The surface this binder covers has two parts: an exposed run of β-strand backbone, and a neighboring patch of mostly hydrophobic side chains. Both belong to an organic solvent tolerance-like N-terminal domain-containing protein from Gammaproteobacteria. The 67-residue minibinder pairs its second and third strands with the exposed backbone and lays its first helix across the patch.

Target sequence: MKSIFNLFCLTIVILASHYASANQNEFKINAEIIDYDPSKKIISLDGAISMTSDDFQISGTTATISMNDEVISIEGNPAKINLQNPEKIFGEAKQIKYTPAKEISLVGEAVLRTKDGELKSKKILYQLGVSN

Starting binder: DERERKAFLQVLIKLIDALEEAAREEARAREAESGKRQIIEFTFKDEDGRIFRVEISFRRLRVREEQ

Backbone model:
Amino acid sequence: MKSIFNLFCLTIVILASHYASANQNEFKINAEIIDYDPSKKIISLDGAISMTSDDFQISGTTATISMNDEVISIEGNPAKINLQNPEKIFGEAKQIKYTPAKEISLVGEAVLRTKDGELKSKKILYQLGVSN
Amino acid sequence: DERERKAFLQVLIKLIDALEEAAREEARAREAESGKRQIIEFTFKDEDGRIFRVEISFRRLRVREEQ
């Protein structure tokens, strides 16, 4: 049974070394179906969608990522966004459009929560990354 | 800011490259339509030296033909 303790110790060291080299940025996409159209430079996603990075988490049922517009558009019941940078924001709506470093657009039973409070509307447009 | 926008675009460029490669390999292996969940993982280093780890999980993938 001493080998079991050695395995535990080895496992801890492996996890610690991964932590020590964890200065890397992660980007993870889950969907049932991914469709890329190179003529439009649009990635379409369908089914149980989640997109996760160090900066955000987004979930919904259908989505597109437009390279030319630099926008993520997602729909759901509701679609959800949790943003960490440049500020901490939680949003829900039937449709969300997220333009990194620029704005979040929420349409359809929209709810937006920030450190300052909660907004509810049919439409919310929220500007990100204000330098002033 | 501009740095965050550039990082996002670099991830998308590498993501697209990985999807196109995966679609070519699927066609050769004739494993399309199996219904099994597939995972693509890769890392790259951007112009600023930041390391990105990217993971894409899906059941079906289609890359359309260019005109």

Nothing here has been measured at the bench: structures and effects on binding are all computed predictions. Each mutant carries replacements in the binder and is compared with the current lead, the best design so far, beginning with the starting sequence.

## Mutant 1: I56L

Binder I56, in the second strand, only grazes target I29 and I34. The I56L mutant is predicted to bind about as tightly as the current lead. Leucine makes the same glancing contacts, so the two similar hydrophobic side chains seem interchangeable here. A tie leaves the lead in place.

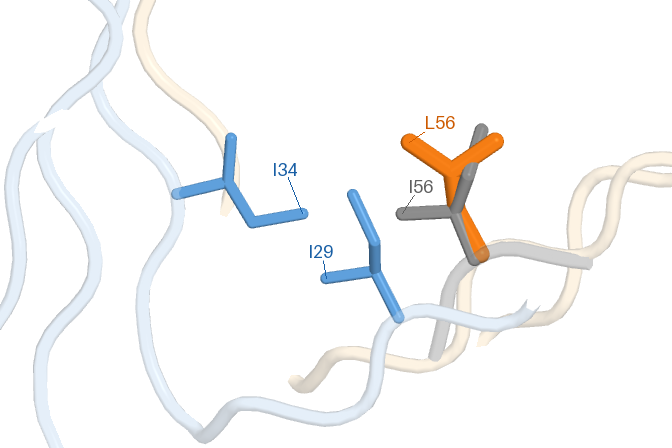
I56L near target I29 and I34, with the old side chain in gray, the new one in orange and target residues in blue. Dashes in these pictures mark polar contacts in a single prediction; the text goes by what most predictions agree on, which may be fewer bonds.

## Mutant 2: R37A/R64I

Both arginines sit in binder loops. R37 forms a salt bridge with target E32 and a hydrogen bond to the backbone of A31, while R64 forms salt bridges with target D35 and D37.

The prediction is a poorer binder than the current lead. Alanine has no steady contact, and isoleucine rests against target Y36 and D37, keeping the backbone bond to Y36. The lost polar interactions probably matter, though the cost cannot be divided between the replacements.

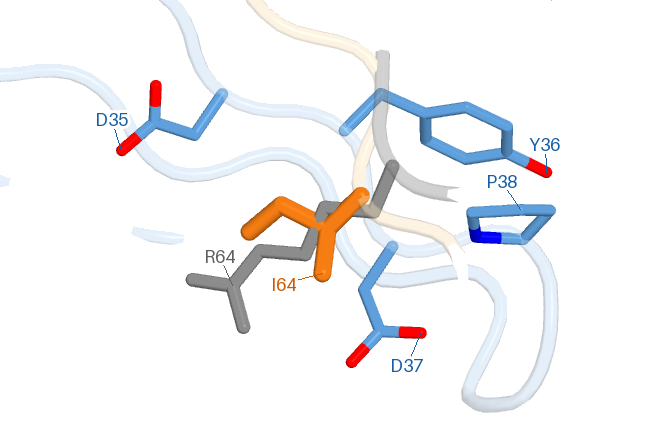
R64I with target D35, Y36, D37 and P38.

## Mutant 3: E55V/S57N

In the second strand, binder E55 pairs its backbone with target F27 and I29, and S57 does so with I29 and A31. For E55V/S57N, computed binding holds roughly steady. The pairing survives, as does contact with target N30, presumably because valine and asparagine offer the same backbone groups.

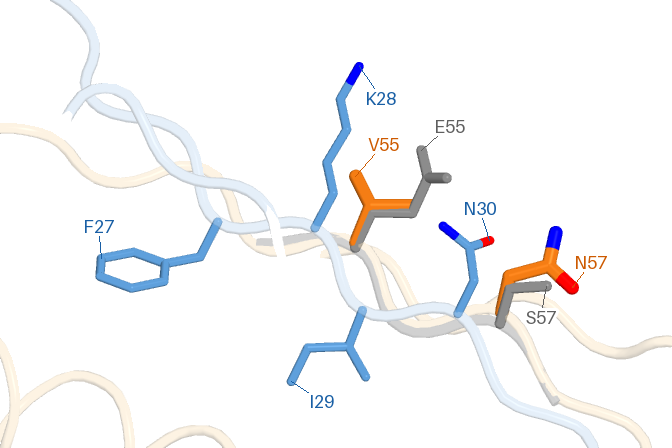
S57N and E55V with target F27, K28, I29 and N30.

## Mutant 4: R60F/V63F

Phenylalanines replace two third-strand residues: R60, which lies against target I33, and V63, which touches target Y36. The binder's modelled grip stays about as it was. Each ring inherits its predecessor's partner, and binder S57 gains a hydrogen bond to target N30. Added aromatic surface appears to fit without bringing a net benefit.

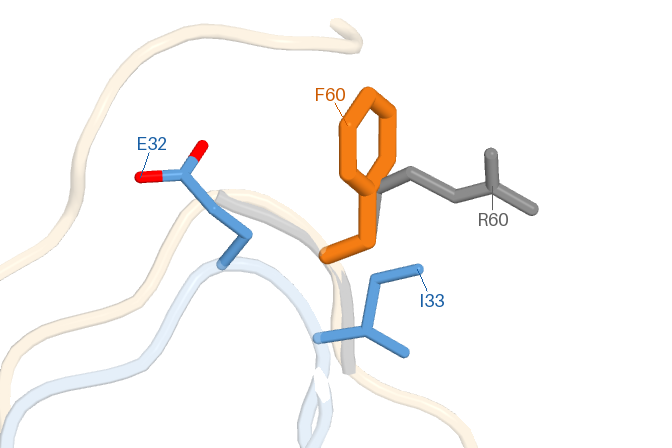
R60F with target E32 and I33.

## Mutant 5: S57P

Binder S57 touches target N30 and makes backbone hydrogen bonds with I29 and A31. With S57P, predicted binding is severely impaired.

Proline contacts target K28 and N30, but the backbone bonds vanish, along with the bond from binder R37 to target A31. Proline has no amide hydrogen to donate and restricts the backbone's shape, which likely explains why it disrupts a position that accepts asparagine.

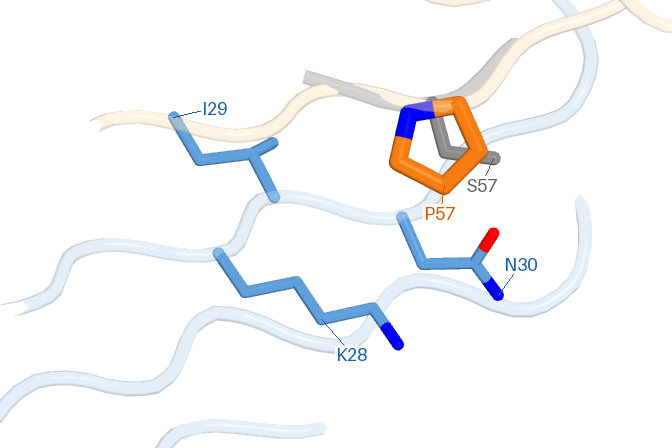
S57P with target K28, I29 and N30.

## Mutant 6: R59K/R64Q

These binder loop arginines both form salt bridges, R59 with target E32 and R64 with target D35 and D37. The mutant is predicted to bind more tightly than the current lead, and both replacements are carried forward.

K59 keeps only its backbone bond to target E32. Q64 hydrogen-bonds to target D35, nestles against D35 and D37, and retains the backbone bond to Y36. A compact polar side chain may suit this spot better than a long charged one, but neither replacement is tested alone.

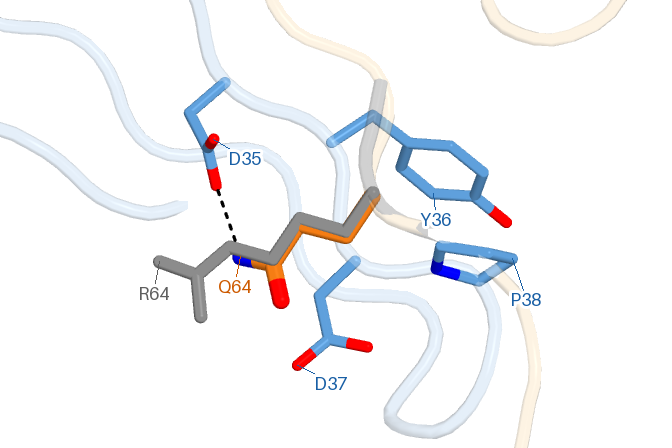
R64Q with target D35, Y36, D37 and P38.

## Mutant 7: I16R

In the current lead, I16 projects from the binder's helix onto target Y36 and I43. I16R is expected to be a far poorer binder. Arginine still meets target Y36 but exchanges I43 for M67. The likely problem is placing a charge among hydrophobic side chains, where it gives up contact with water and gains no acidic partner.

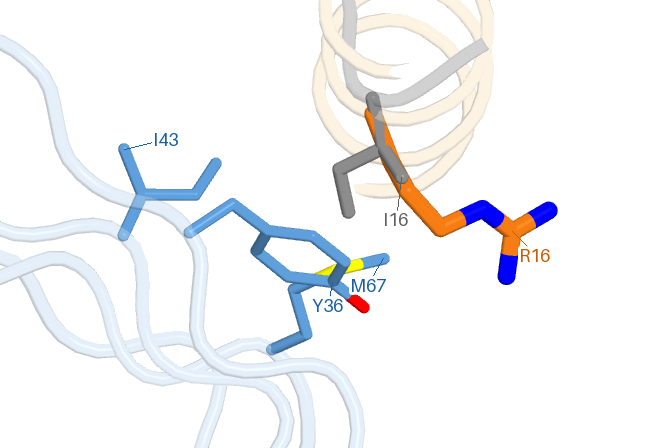
I16R with target Y36, I43 and M67.

## Mutant 8: I16R/R50V

The same replacement over target Y36 and I43 is joined by one at binder R50, a second-strand residue that skims target N25. For I16R/R50V, predicted binding is lower.

R16 again meets target Y36 and M67, while V50 only brushes N23 and N25. Binder R5 loses its packing against target E70, and binder I51 loses a hydrogen bond to N25. The charge at position 16 remains the main suspect.

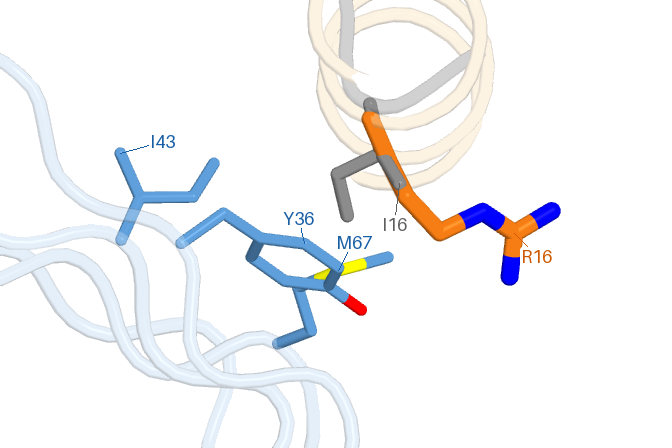
I16R among target Y36, I43 and M67.

## Mutant 9: F52M/I56N

This mutant alters the binder's second strand at F52, which rests on target N25, and I56, which lightly touches target I29 and I34. Its computed grip loosens greatly.

Those contacts persist, so they explain little. Elsewhere, binder F8 shifts from target E70 to F27, L15 leaves target I29, and I51 loses a hydrogen bond to target N25. Since position 56 accepts leucine, polar asparagine may disturb the binder's own packing, although F52M could also be responsible.

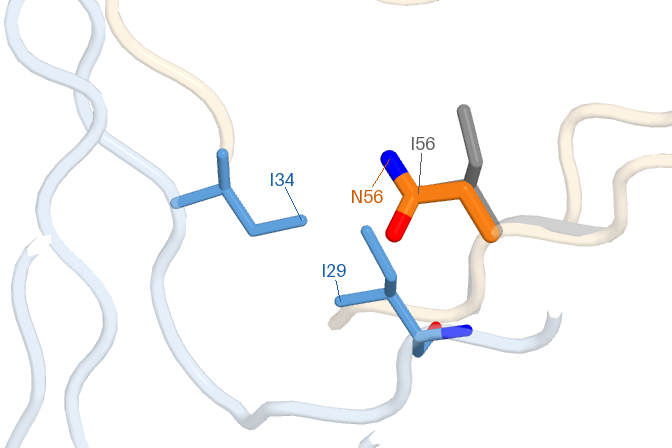
I56N with target I29 and I34.

## Mutant 10: E20M/K59G

Binder E20, on the helix, leans on target Y36, and K59 makes a backbone bond to target E32. In the prediction, binding by E20M/K59G is badly impaired.

Both contacts remain, and binder V63 even reaches target P38, so the contacts offer no explanation. Glycine may make the link between the two pairing strands too flexible, but its effect is not separated from that of E20M.

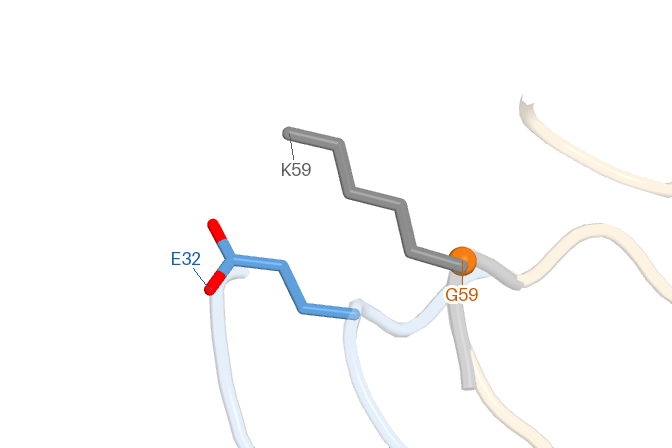
K59G with target E32.

## Mutant 11: E4M

Near the start of the helix, binder E4 sits just within reach of target D55, N85 and A101. The E4M complex is predicted to be about as tight as the current lead's. Methionine settles more closely against these residues, while binder R62 loses packing against target D35. Extra contact at this margin of the interface seems to count for little.

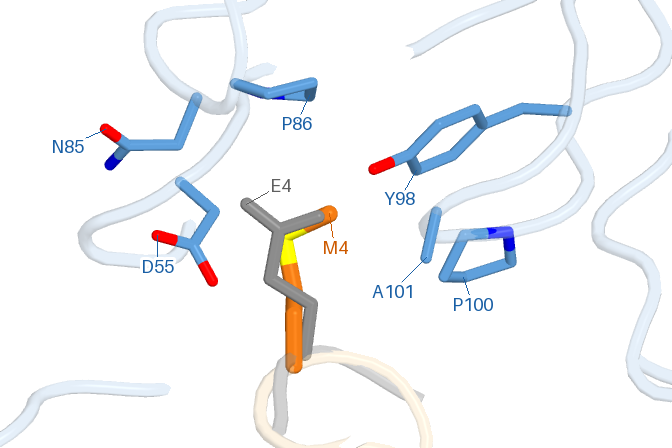
E4M with target D55, N85, P86, Y98, P100 and A101.

## Mutant 12: F8M/S57T

Binder F8, on the helix, contacts target E70, I72 and P100, and S57 touches target N30 from the paired strand. F8M/S57T is expected to be on par with the current lead.

Methionine finds different partners in target F27 and F56. Threonine loses the N30 contact but preserves the backbone pairing, again suggesting that the backbone is what matters at position 57. Gains and losses may simply balance.

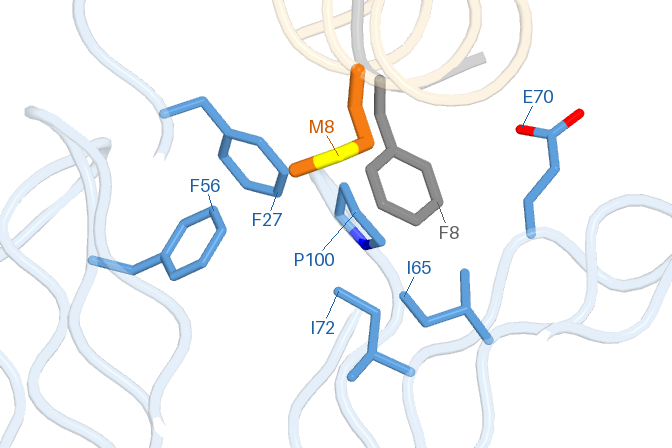
F8M with target F27, F56, I65, E70, I72 and P100.

## Mutant 13: V11L/Q64H

Binder V11, on the helix, touches target F27, while Q64 hydrogen-bonds to target D35 and lies against D37. For V11L/Q64H, modelled binding is lower. Both new residues keep the old contacts, leaving the cause unclear. Either of these larger side chains might fit less comfortably.

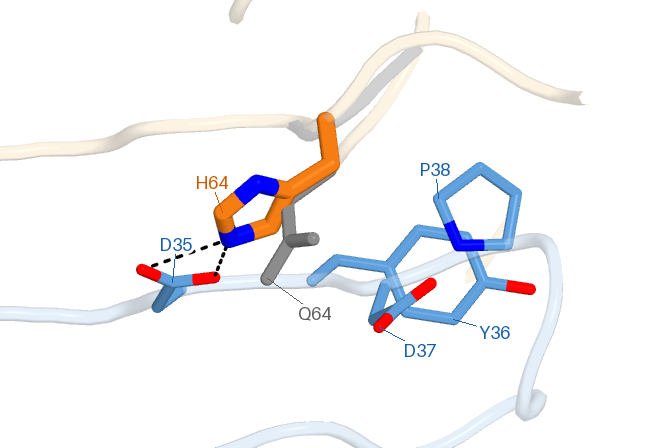
Q64H with target D35, Y36, D37 and P38.

## Mutant 14: L15I

Isoleucine replaces binder L15, a helix residue resting on target I29 and I43. The predicted grip tightens, and L15I becomes part of the current lead.

I15 contacts target F27 instead, while binder V54 loses its contact with that ring. Leucine and isoleucine are the same size and differ in where they branch, so the gain probably comes from a better fit of shapes.

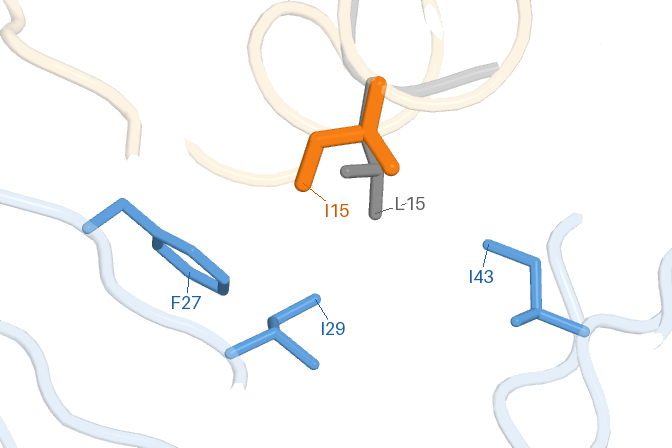
L15I with target F27, I29 and I43.

## Mutant 15: E20M/I51N

Binder E20 touches target Y36, and I51, in the second strand, lies against target Q24 and bonds through its backbone to N25. Computed binding is impaired in E20M/I51N.

These contacts all survive, and binder R37 even regains a salt bridge with target E32, so the contacts do not account for the drop. Asparagine favors strands less than isoleucine does, but E20M, present in another weakened mutant, is also a suspect.

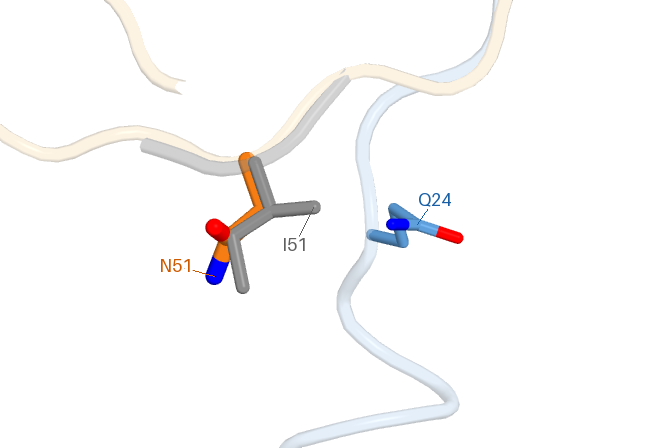
I51N with target Q24.

## Mutant 16: I16R

With I15 now beside it, binder I16 contacts target Y36, I43 and M67. On this background, I16R is predicted to bind less tightly than the current lead. Arginine keeps target Y36 and M67 but loses I43. The patch apparently still prefers an uncharged, hydrophobic partner.

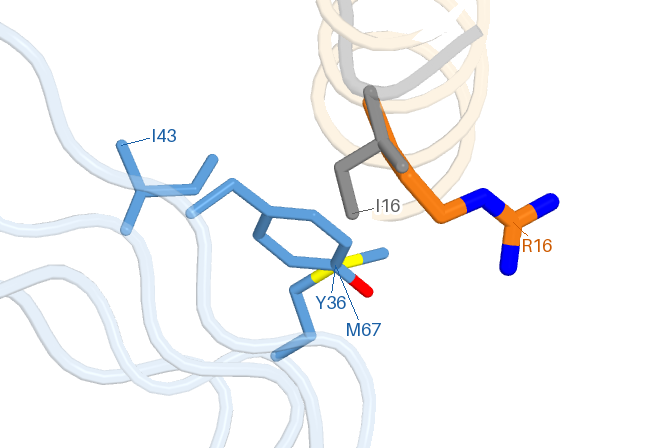
I16R beside target Y36, I43 and M67.

## Mutant 17: V11L/I16R

Both replacements fall on the binder's helix, where V11 meets target F27 and I16 meets target Y36, I43 and M67. The expected result is a poorer binder than the current lead.

L11 stays on target F27, R16 loses I43, and binder S57 gives up its hydrogen bond to target N30. Arginine alone could explain the decline, so this says little about V11L.

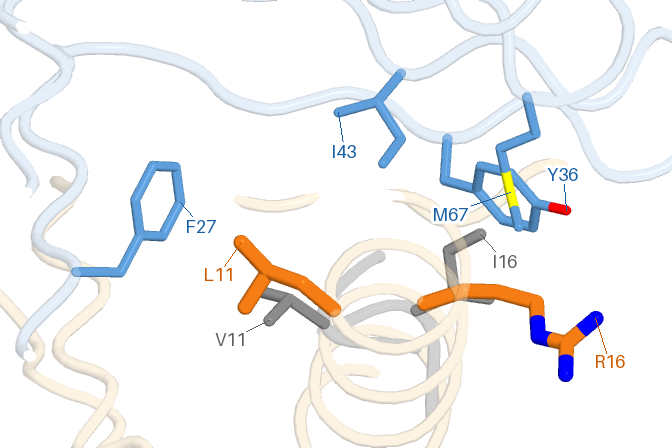
I16R and V11L with target F27, Y36, I43 and M67.

## Mutant 18: I16R/E66L

Here the replacement of binder I16, over target Y36, I43 and M67, accompanies one at E66, a tail residue touching target P38. For I16R/E66L, predicted binding is lower. Leucine reaches target S39 as well as P38, but arginine again loses I43. The added peripheral contact seems unable to offset a charge in the hydrophobic patch.

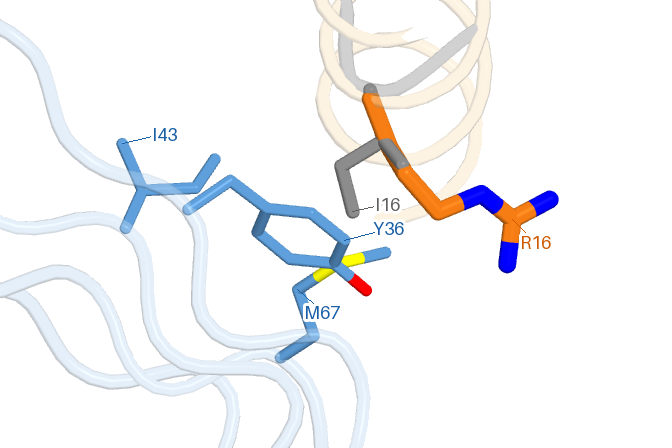
I16R next to target Y36, I43 and M67.

## What this target wants

The best design is mutant 14, which carries L15I/R59K/R64Q and is predicted to bind far better than the starting design, with a confidently modelled interface.

Final binder: DERERKAFLQVLIKIIDALEEAAREEARAREAESGKRQIIEFTFKDEDGRIFRVEISFKRLRVQEEQ

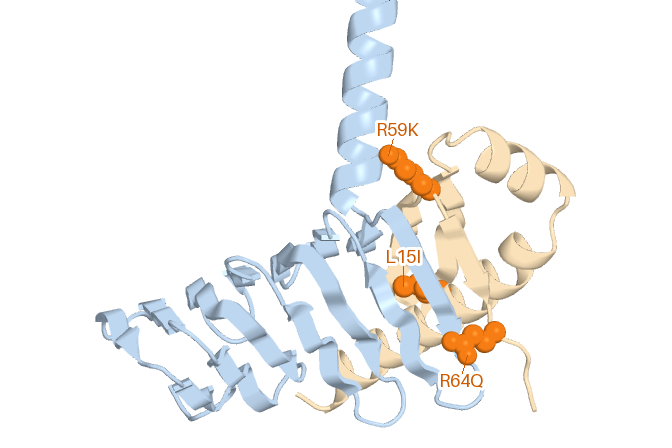
The whole final complex, with the target in pale blue, the binder in pale orange and side chains that differ from the start as orange spheres.

The predictions favor unbroken backbone pairing along target N25 to Y36, supplied by binder positions 51, 53, 55, 57, 59, 60, 62 and 64. Side chains can vary at 55, 57 and 60, but proline at 57 should be avoided. Glycine at 59 and asparagine at 51 or 56 also deserve caution, although each appears only alongside another replacement.

On the helix, they favor hydrophobic side chains of the appropriate shape. Binder V11 and I15 cover target F27, L12 covers target I65 and M67, I16 covers target Y36, I43 and M67, and L19 covers target I34. Isoleucine is preferred to leucine at 15, and every mutant with arginine at 16 has weaker predicted binding. Methionine at 20 appears only in weakened double mutants.

Near the target's acidic E32, D35 and D37, the predictions favor lysine at binder position 59 together with glutamine at 64, even at the cost of salt bridges. Across this surface, intact strand pairing and a well-fitted hydrophobic helix face appear to matter more than extra contacts at the edges.